# Side-chain swaps in a minibinder against an Lcl C-terminal domain protein

The starting design is a 64-residue minibinder: MKIRRNKIYVTYPDGRHVLVVVLWPEDEKLTIDELKARIREVAEENGLPPDFEIHDEDLEPVLR

Its target is an Lcl C-terminal domain-containing protein from Gammaproteobacteria: MPRFIDNDDNTITDTKTGLIWTKNTIAKDVEHEAAEKAVADLDGNWRLPTIEELRELIDYTKLRPAIDTEAFPDTESDWYWTSTPVAEYEDAARWVVYFSLGHVGDYYRDDYACVRAVRAGQ

Computed backbone of the complex, before any changes:
Amino acid sequence: MPRFIDNDDNTITDTKTGLIWTKNTIAKDVEHEAAEKAVADLDGNWRLPTIEELRELIDYTKLRPAIDTEAFPDTESDWYWTSTPVAEYEDAARWVVYFSLGHVGDYYRDDYACVRAVRAGQ
Amino acid sequence: MKIRRNKIYVTYPDGRHVLVVVLWPEDEKLTIDELKARIREVAEENGLPPDFEIHDEDLEPVLR
Repeated sequence: MPRFIDNDDNTITDTKTGLIWTKNTIAKDVEHEAAEKAVADLDGNWRLPTIEELRELIDYTKLRPAIDTEAFPDTESDWYWTSTPVAEYEDAARWVVYFSLGHVGDYYRDDYACVRAVRAGQ
Repeated sequence: MKIRRNKIYVTYPDGRHVLVVVLWPEDEKLTIDELKARIREVAEENGLPPDFEIHDEDLEPVLR
């Protein structure tokens, strides 16, 4: 069974986790509040991923972007937002994933990153 | 005026990636060569050895 199933409705099922992802990047170069709004504006029960969820999409065998581009062809080689607050800086900072090199980092909420949304299976 | 802050990785010949944080005014339009020059300036100010590479693909999203 392939890891990623294209559902033919602009969503991808990750068979490893049971999560459903937006196939495309839904926002680019936005602050965290705008990322939350972009996700809230999607039809369905979409949310920003946690750091644990988003890092599961990293393909460590690839660079620029470090992801399965057949499943996720619209992925920027850039930082992507998560909902996970950075410990001790919860008001100011969120964890982010860098899909150029497959790194985890942290950004201030008024920094700019891209957005891919996730929802639970079914 | 908001100051744009970006985290950019530079890559050394031994495969190490080192983070460089660059700042510029949000309304300033930089060319890729101008951004590279700022990355090298910041790296020099922080005492980083200069023999790193900067990958254009890592800068293009920052400049959009």

All structures and changes in binding here come from computation, not experiment.

The binder's first strand lays Lys7 and Tyr9 against target Trp79 and neighbouring aromatic rings. Binder Lys2, Arg4, Arg5 and Lys7 form salt bridges with target Glu31, Asp29, Asp111 and Asp106, respectively. On the binder's second helix, Glu57 and Asp58 pair with target Arg64.

Each trial alters the reference, the best design so far. Residues belong to the binder unless marked as the target's.

## Trial 1: p.His55Phe

Problem: Is p.His55Phe predicted to improve on the starting design?

Solution: No, the two are roughly equal, so the reference stays. Either ring at this loop position rests against target Arg64, which may explain the tolerance.

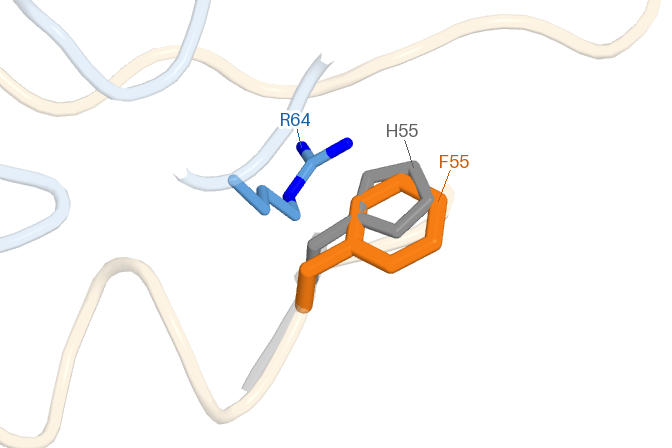
The p.His55Phe swap beside target Arg64, with the old side chain gray, the new one orange and the target blue. These views use one predicted model apiece and draw its polar contacts as dashes; the text follows the consensus of the predictions, so the two can differ.

## Trial 2: p.His17Asp/p.Pro49Ala/p.His55Phe

Problem: Is this combination an upgrade?

Solution: Yes, a predicted upgrade, and it becomes the reference. Residue 17, on the second strand, still touches target Leu101, Phe55 meets target Arg64, and loop residue 49 makes no lasting contact. Lys7 gains a backbone hydrogen bond to target Tyr107, while Tyr9 loses its hydrogen bond to target His103. No single swap can take the credit.

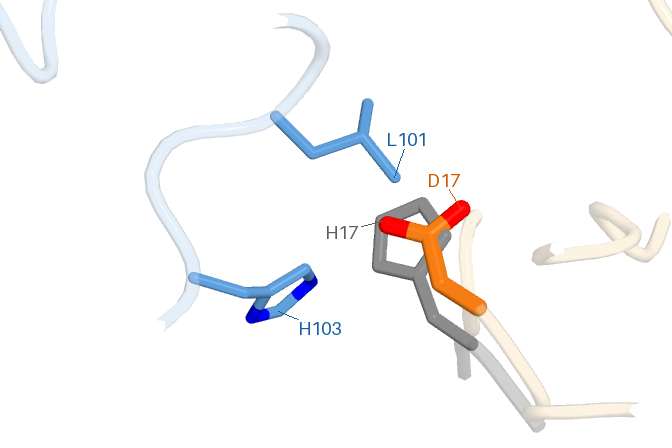
The p.His17Asp swap with target Leu101 and His103.

## Trial 3: p.Lys7Glu/p.Asp17Trp/p.Pro61Tyr

Problem: Keep or toss these swaps, binding-wise?

Solution: Toss; predicted binding worsens greatly, and no reliable pose emerges. Glutamate would put a negative charge where Lys7 pairs with target Asp106. The bulkier residues 17 and 61 might also crowd target Leu101 and Asp78.

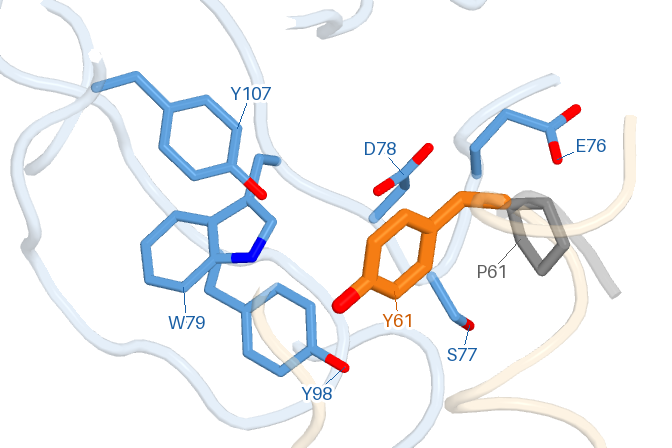
The p.Pro61Tyr swap overlaid on the reference pose, near target Glu76, Ser77 and Asp78.

## Trial 4: p.Lys7Thr/p.Asp58Val

Problem: How would this pair change the interaction with the target?

Solution: It is predicted to weaken it severely, leaving the binder's placement uncertain. Both swaps remove a charge, so the likely cost is the salt bridges to target Asp106 and Arg64. Valine's side chain also cannot hydrogen-bond to target Ser100 as Asp58 does.

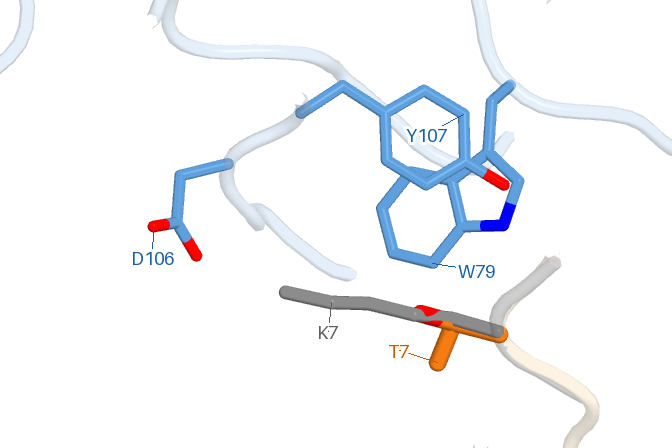
The p.Lys7Thr swap overlaid on the reference pose, with target Trp79, Asp106 and Tyr107.

## Trial 5: p.Leu23Tyr

Problem: Is p.Leu23Tyr predicted to be an improvement on the reference?

Solution: No, it is roughly equal, and Leu23 stays. Neither side chain at this second-strand position holds a steady contact with the target, consistent with the lack of effect.

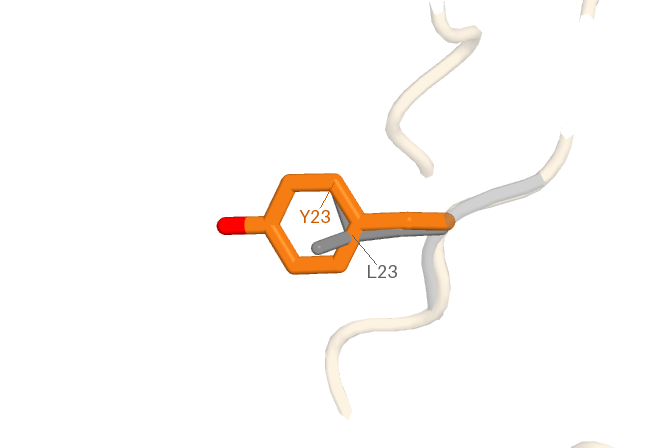
The p.Leu23Tyr swap, with no target residue near enough to draw.

## Trial 6: p.Ile8Phe

Problem: Is p.Ile8Phe an upgrade?

Solution: Yes, a computed upgrade, and Phe8 joins the reference. Isoleucine makes no steady target contact from the first strand, and phenylalanine only grazes target Tyr98. Asp58 trades its salt bridge with target Arg64 for packing and gains a hydrogen bond to target Ser77, while Pro61 reaches target Glu76. The larger ring may therefore act indirectly, by reseating the second helix.

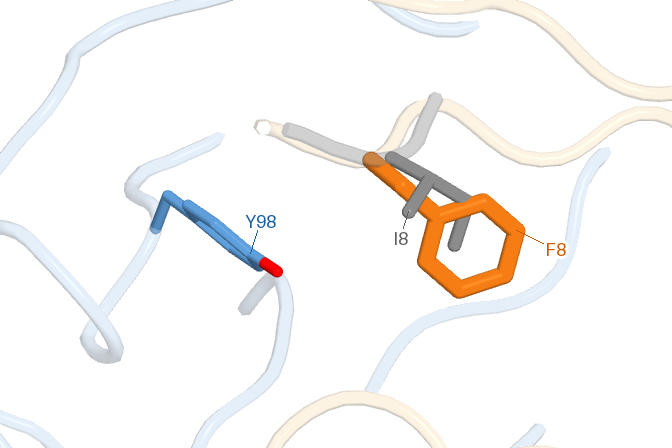
The p.Ile8Phe swap with target Tyr98.

## Trial 7: p.Arg5Met/p.Pro61Tyr/p.Arg64His

Problem: For binding, is this set one to keep or toss?

Solution: Toss; predicted binding falls sharply, with no dependable pose. Methionine cannot reproduce Arg5's salt bridge to target Asp111, and tyrosine may fit poorly where compact Pro61 meets target Glu76 and Asp78. The binder's own Arg64 has only a glancing contact with target Asp29 to lose.

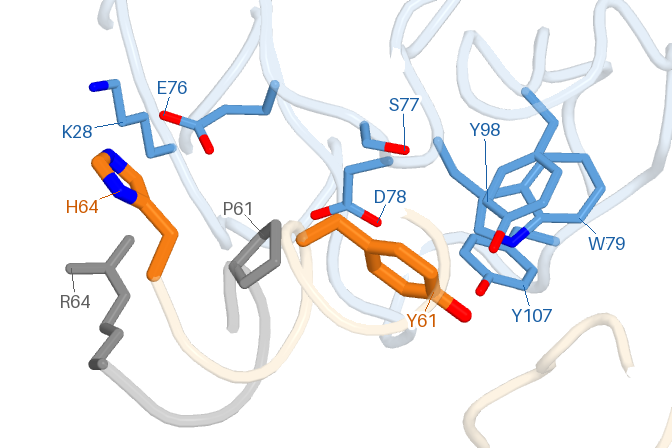
The p.Pro61Tyr/p.Arg64His swaps overlaid on the reference pose, with target Lys28, Glu76 and Asp78.

## Trial 8: p.Asp17His/p.Ala49Pro/p.Phe55His

Problem: How would restoring these starting residues change the interaction?

Solution: It would weaken it, by prediction, so the reference stands. Residues 17 and 55 still touch target Leu101 and Arg64, and residue 49 remains uninvolved. Tyr9 regains its hydrogen bond to target His103, and Asp58 returns from packing to a salt bridge with target Arg64. These contacts do not explain the decline.

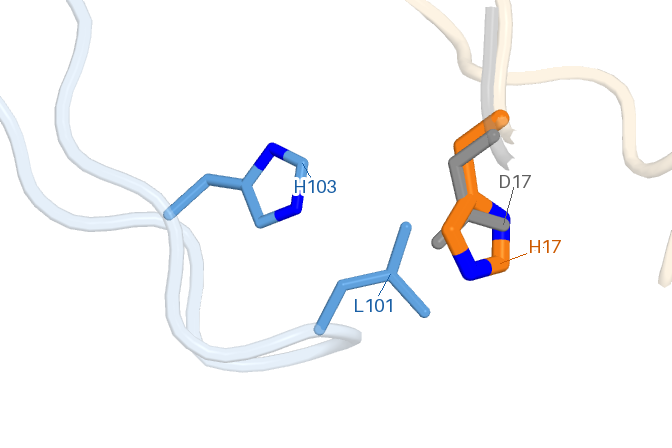
The p.Asp17His swap with target Leu101 and His103.

## Trial 9: p.Tyr9Gln/p.Glu26Gln/p.Phe55Arg

Problem: Is this variant predicted to improve on the reference?

Solution: No, it is a large step backward and cannot be placed reliably. Glutamine lacks the ring that Tyr9 sets among target Trp79, Tyr98, Leu101 and His103. Arg55 may also repel target Arg64, and neutralising loop residue Glu26 could alter its hydrogen bond to target Tyr112.

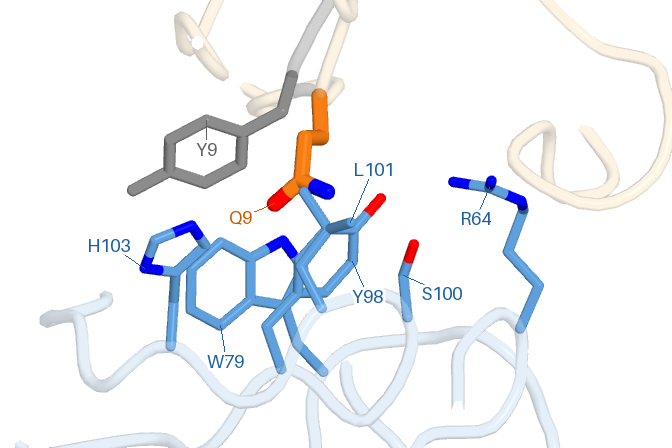
The p.Tyr9Gln swap overlaid on the reference pose, with target Trp79, Tyr98, Leu101 and His103.

## Trial 10: p.Lys7His/p.Pro61Lys/p.Arg64His

Problem: Do these swaps amount to an upgrade?

Solution: No, a steep predicted downgrade. His7 keeps the backbone hydrogen bonds and packing with target Trp79 and Tyr107, but loses lysine's salt bridge and hydrogen bond to target Asp106. That loss, perhaps with the removal of proline, seems to outweigh the additions: Lys61 touches target Ser77, His64 hydrogen-bonds to target Asp29, and Asp58 switches back to a salt bridge with target Arg64.

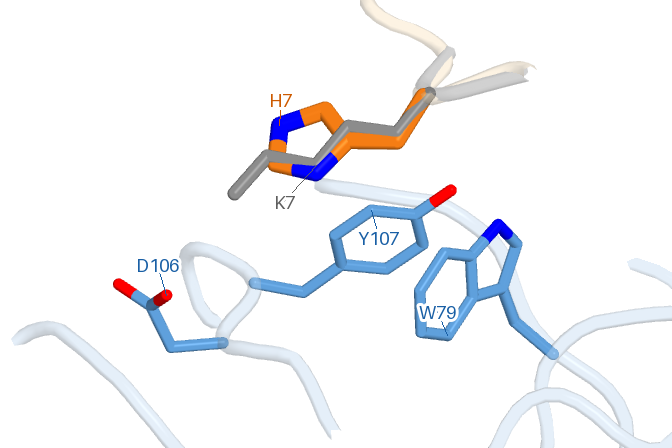
The p.Lys7His swap with target Trp79, Asp106 and Tyr107.

## Trial 11: p.Lys2Arg/p.Tyr9Arg/p.Glu57Asp

Problem: Keep or toss this trio?

Solution: Toss; modelled binding is far worse and the pose unresolved. Arg9 would bring charge into tyrosine's largely aromatic site. The other swaps preserve charge but change reach, possibly disturbing Lys2's fit among target Glu31, Asp110 and Tyr112, and Glu57's against target Arg64.

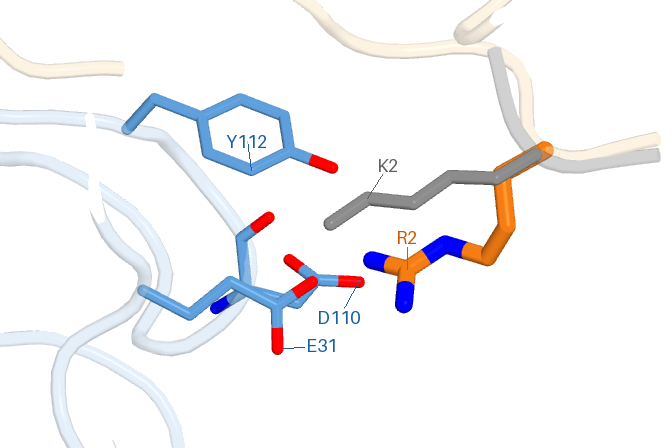
The p.Lys2Arg swap overlaid on the reference pose, with target Glu31, Asp110 and Tyr112.

## Trial 12: p.Phe8Ile/p.Asp17His/p.Phe55His

Problem: What would these reversions do to the interaction?

Solution: They are predicted to weaken it greatly. Residues 17 and 55 keep their partners, but residue 8 no longer brushes target Tyr98. The hydrogen bonds from Lys7 to target Tyr107 and Asp58 to target Ser77 vanish. The starting design's polar links to target His103 and Arg64 return, apparently without compensating.

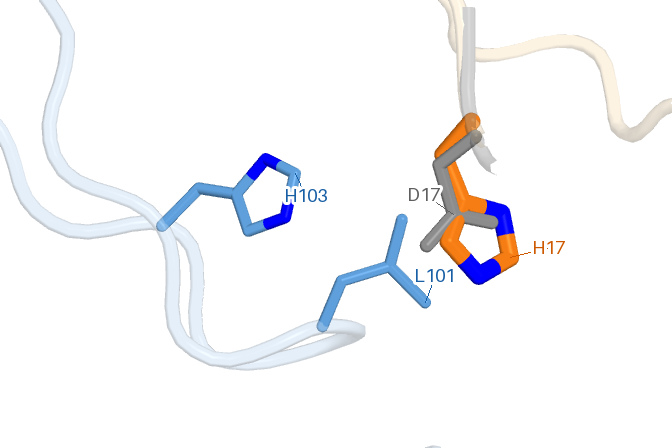
The p.Asp17His swap beside target Leu101 and His103.

## Trial 13: p.Lys2His/p.Tyr9Leu

Problem: Is this pair expected to improve on the reference?

Solution: No, it is a major step backward, with no trustworthy pose. Histidine, short and mostly neutral, probably forfeits Lys2's salt bridge to target Glu31. Leucine is hydrophobic but may not match tyrosine's flat face against target Trp79 and Tyr98.

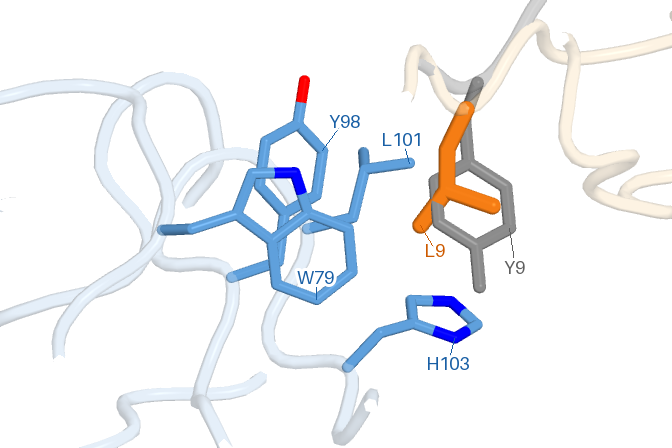
The p.Tyr9Leu swap with target Trp79, Tyr98, Leu101 and His103.

## Trial 14: p.Lys7Glu/p.Asp58Gly

Problem: Is this double swap an upgrade?

Solution: No, a severe predicted downgrade that leaves the pose in doubt. Glu7 would likely repel target Asp106. Glycine removes the side chain of Asp58, which engages target Arg64, Ser77 and Ser100, and may loosen the second helix.

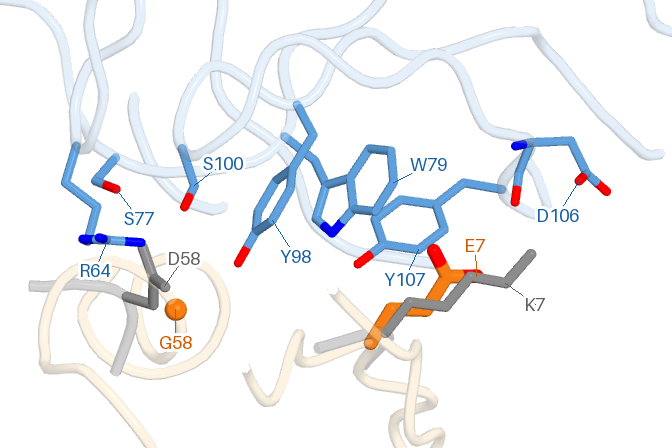
The p.Lys7Glu/p.Asp58Gly swaps overlaid on the reference pose, with target Arg64, Ser77, Ser100 and Asp106.

## Trial 15: p.Lys7Ser/p.Tyr9Glu/p.Glu57Arg

Problem: Binding-wise, keep or toss?

Solution: Toss; computed binding drops steeply, and no convincing placement emerges. Serine lacks lysine's reach and charge for target Asp106, glutamate offers target Trp79 no ring, and Arg57 would face a like charge in target Arg64. Any of these could contribute.

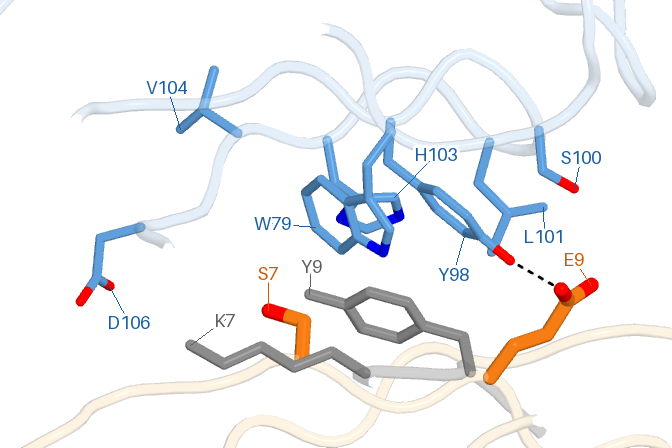
The p.Lys7Ser/p.Tyr9Glu swaps with target Trp79, Tyr98, His103 and Asp106.

## Trial 16: p.Arg4Lys/p.Tyr9His

Problem: How would these swaps affect the interaction?

Solution: They are expected to weaken it drastically, with no settled pose. Lysine keeps the charge but may not span target Asp29 and Tyr112 as Arg4 does. Histidine's smaller, more polar ring may underfill Tyr9's site.

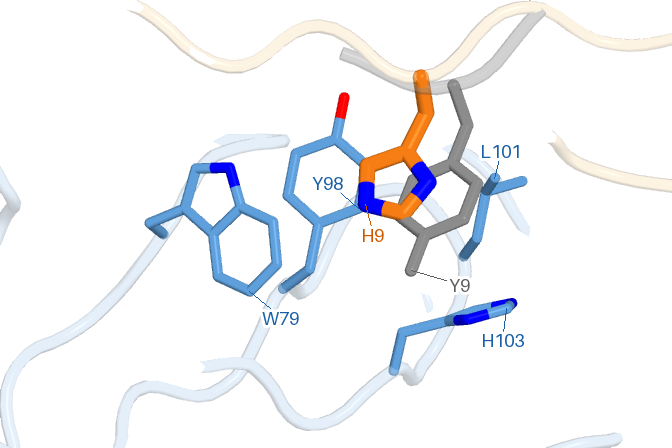
The p.Tyr9His swap with target Trp79, Tyr98, Leu101 and His103.

## Trial 17: p.Glu34Asp/p.Arg64His

Problem: Is this variant predicted to improve on the reference?

Solution: Yes, an improvement, and both swaps carry forward. At the binder's terminus, His64 hydrogen-bonds to and rests against target Asp29, which arginine only skims. Residue 34, on the first helix, has no steady target contact either way. The new contact plausibly helps, but neither swap is tested alone, and His64 does not rescue trials 7 or 10.

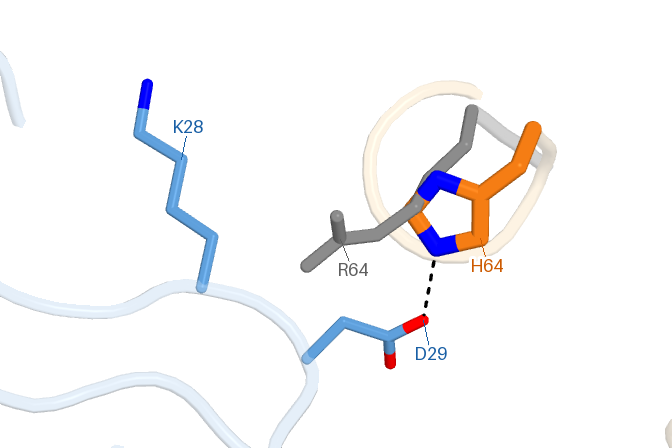
The binder's p.Arg64His swap with target Lys28 and Asp29.

## What this target wants

The best design is that of trial 17, p.Ile8Phe/p.His17Asp/p.Glu34Asp/p.Pro49Ala/p.His55Phe/p.Arg64His. It is predicted to bind far better than the start, with a confidently modelled interface.

Its sequence is: MKIRRNKFYVTYPDGRDVLVVVLWPEDEKLTIDDLKARIREVAEENGLAPDFEIFDEDLEPVLH

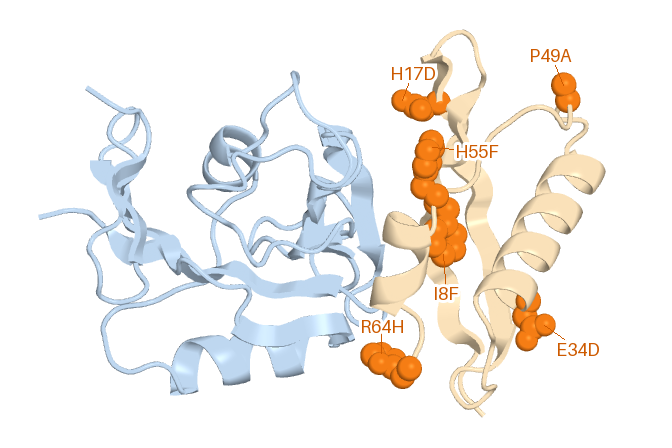
The final complex, with the target pale blue, the binder pale orange and side chains that differ from the start as orange spheres.

The predictions favor a long, positive lysine at position 7 to reach target Asp106, and tyrosine at 9 to nestle among target Trp79, Tyr98, Leu101 and His103. Every variant replacing either fares far worse, though always alongside other swaps. Basic residues at 2, 4 and 5 complement the target's acidic groups.

Around this core, the favored design has acidic residues at 57 and 58 beside target Arg64, and compact proline at 61. Aromatic Phe8 is the only gain isolated to one swap; Asp17, Ala49 and Phe55 are favored as a group, as are Asp34 and His64. The predictions argue against losing the first strand's positive charges, giving up its tyrosine, or placing like charges face to face, and suggest that extra peripheral contacts do not offset a damaged core.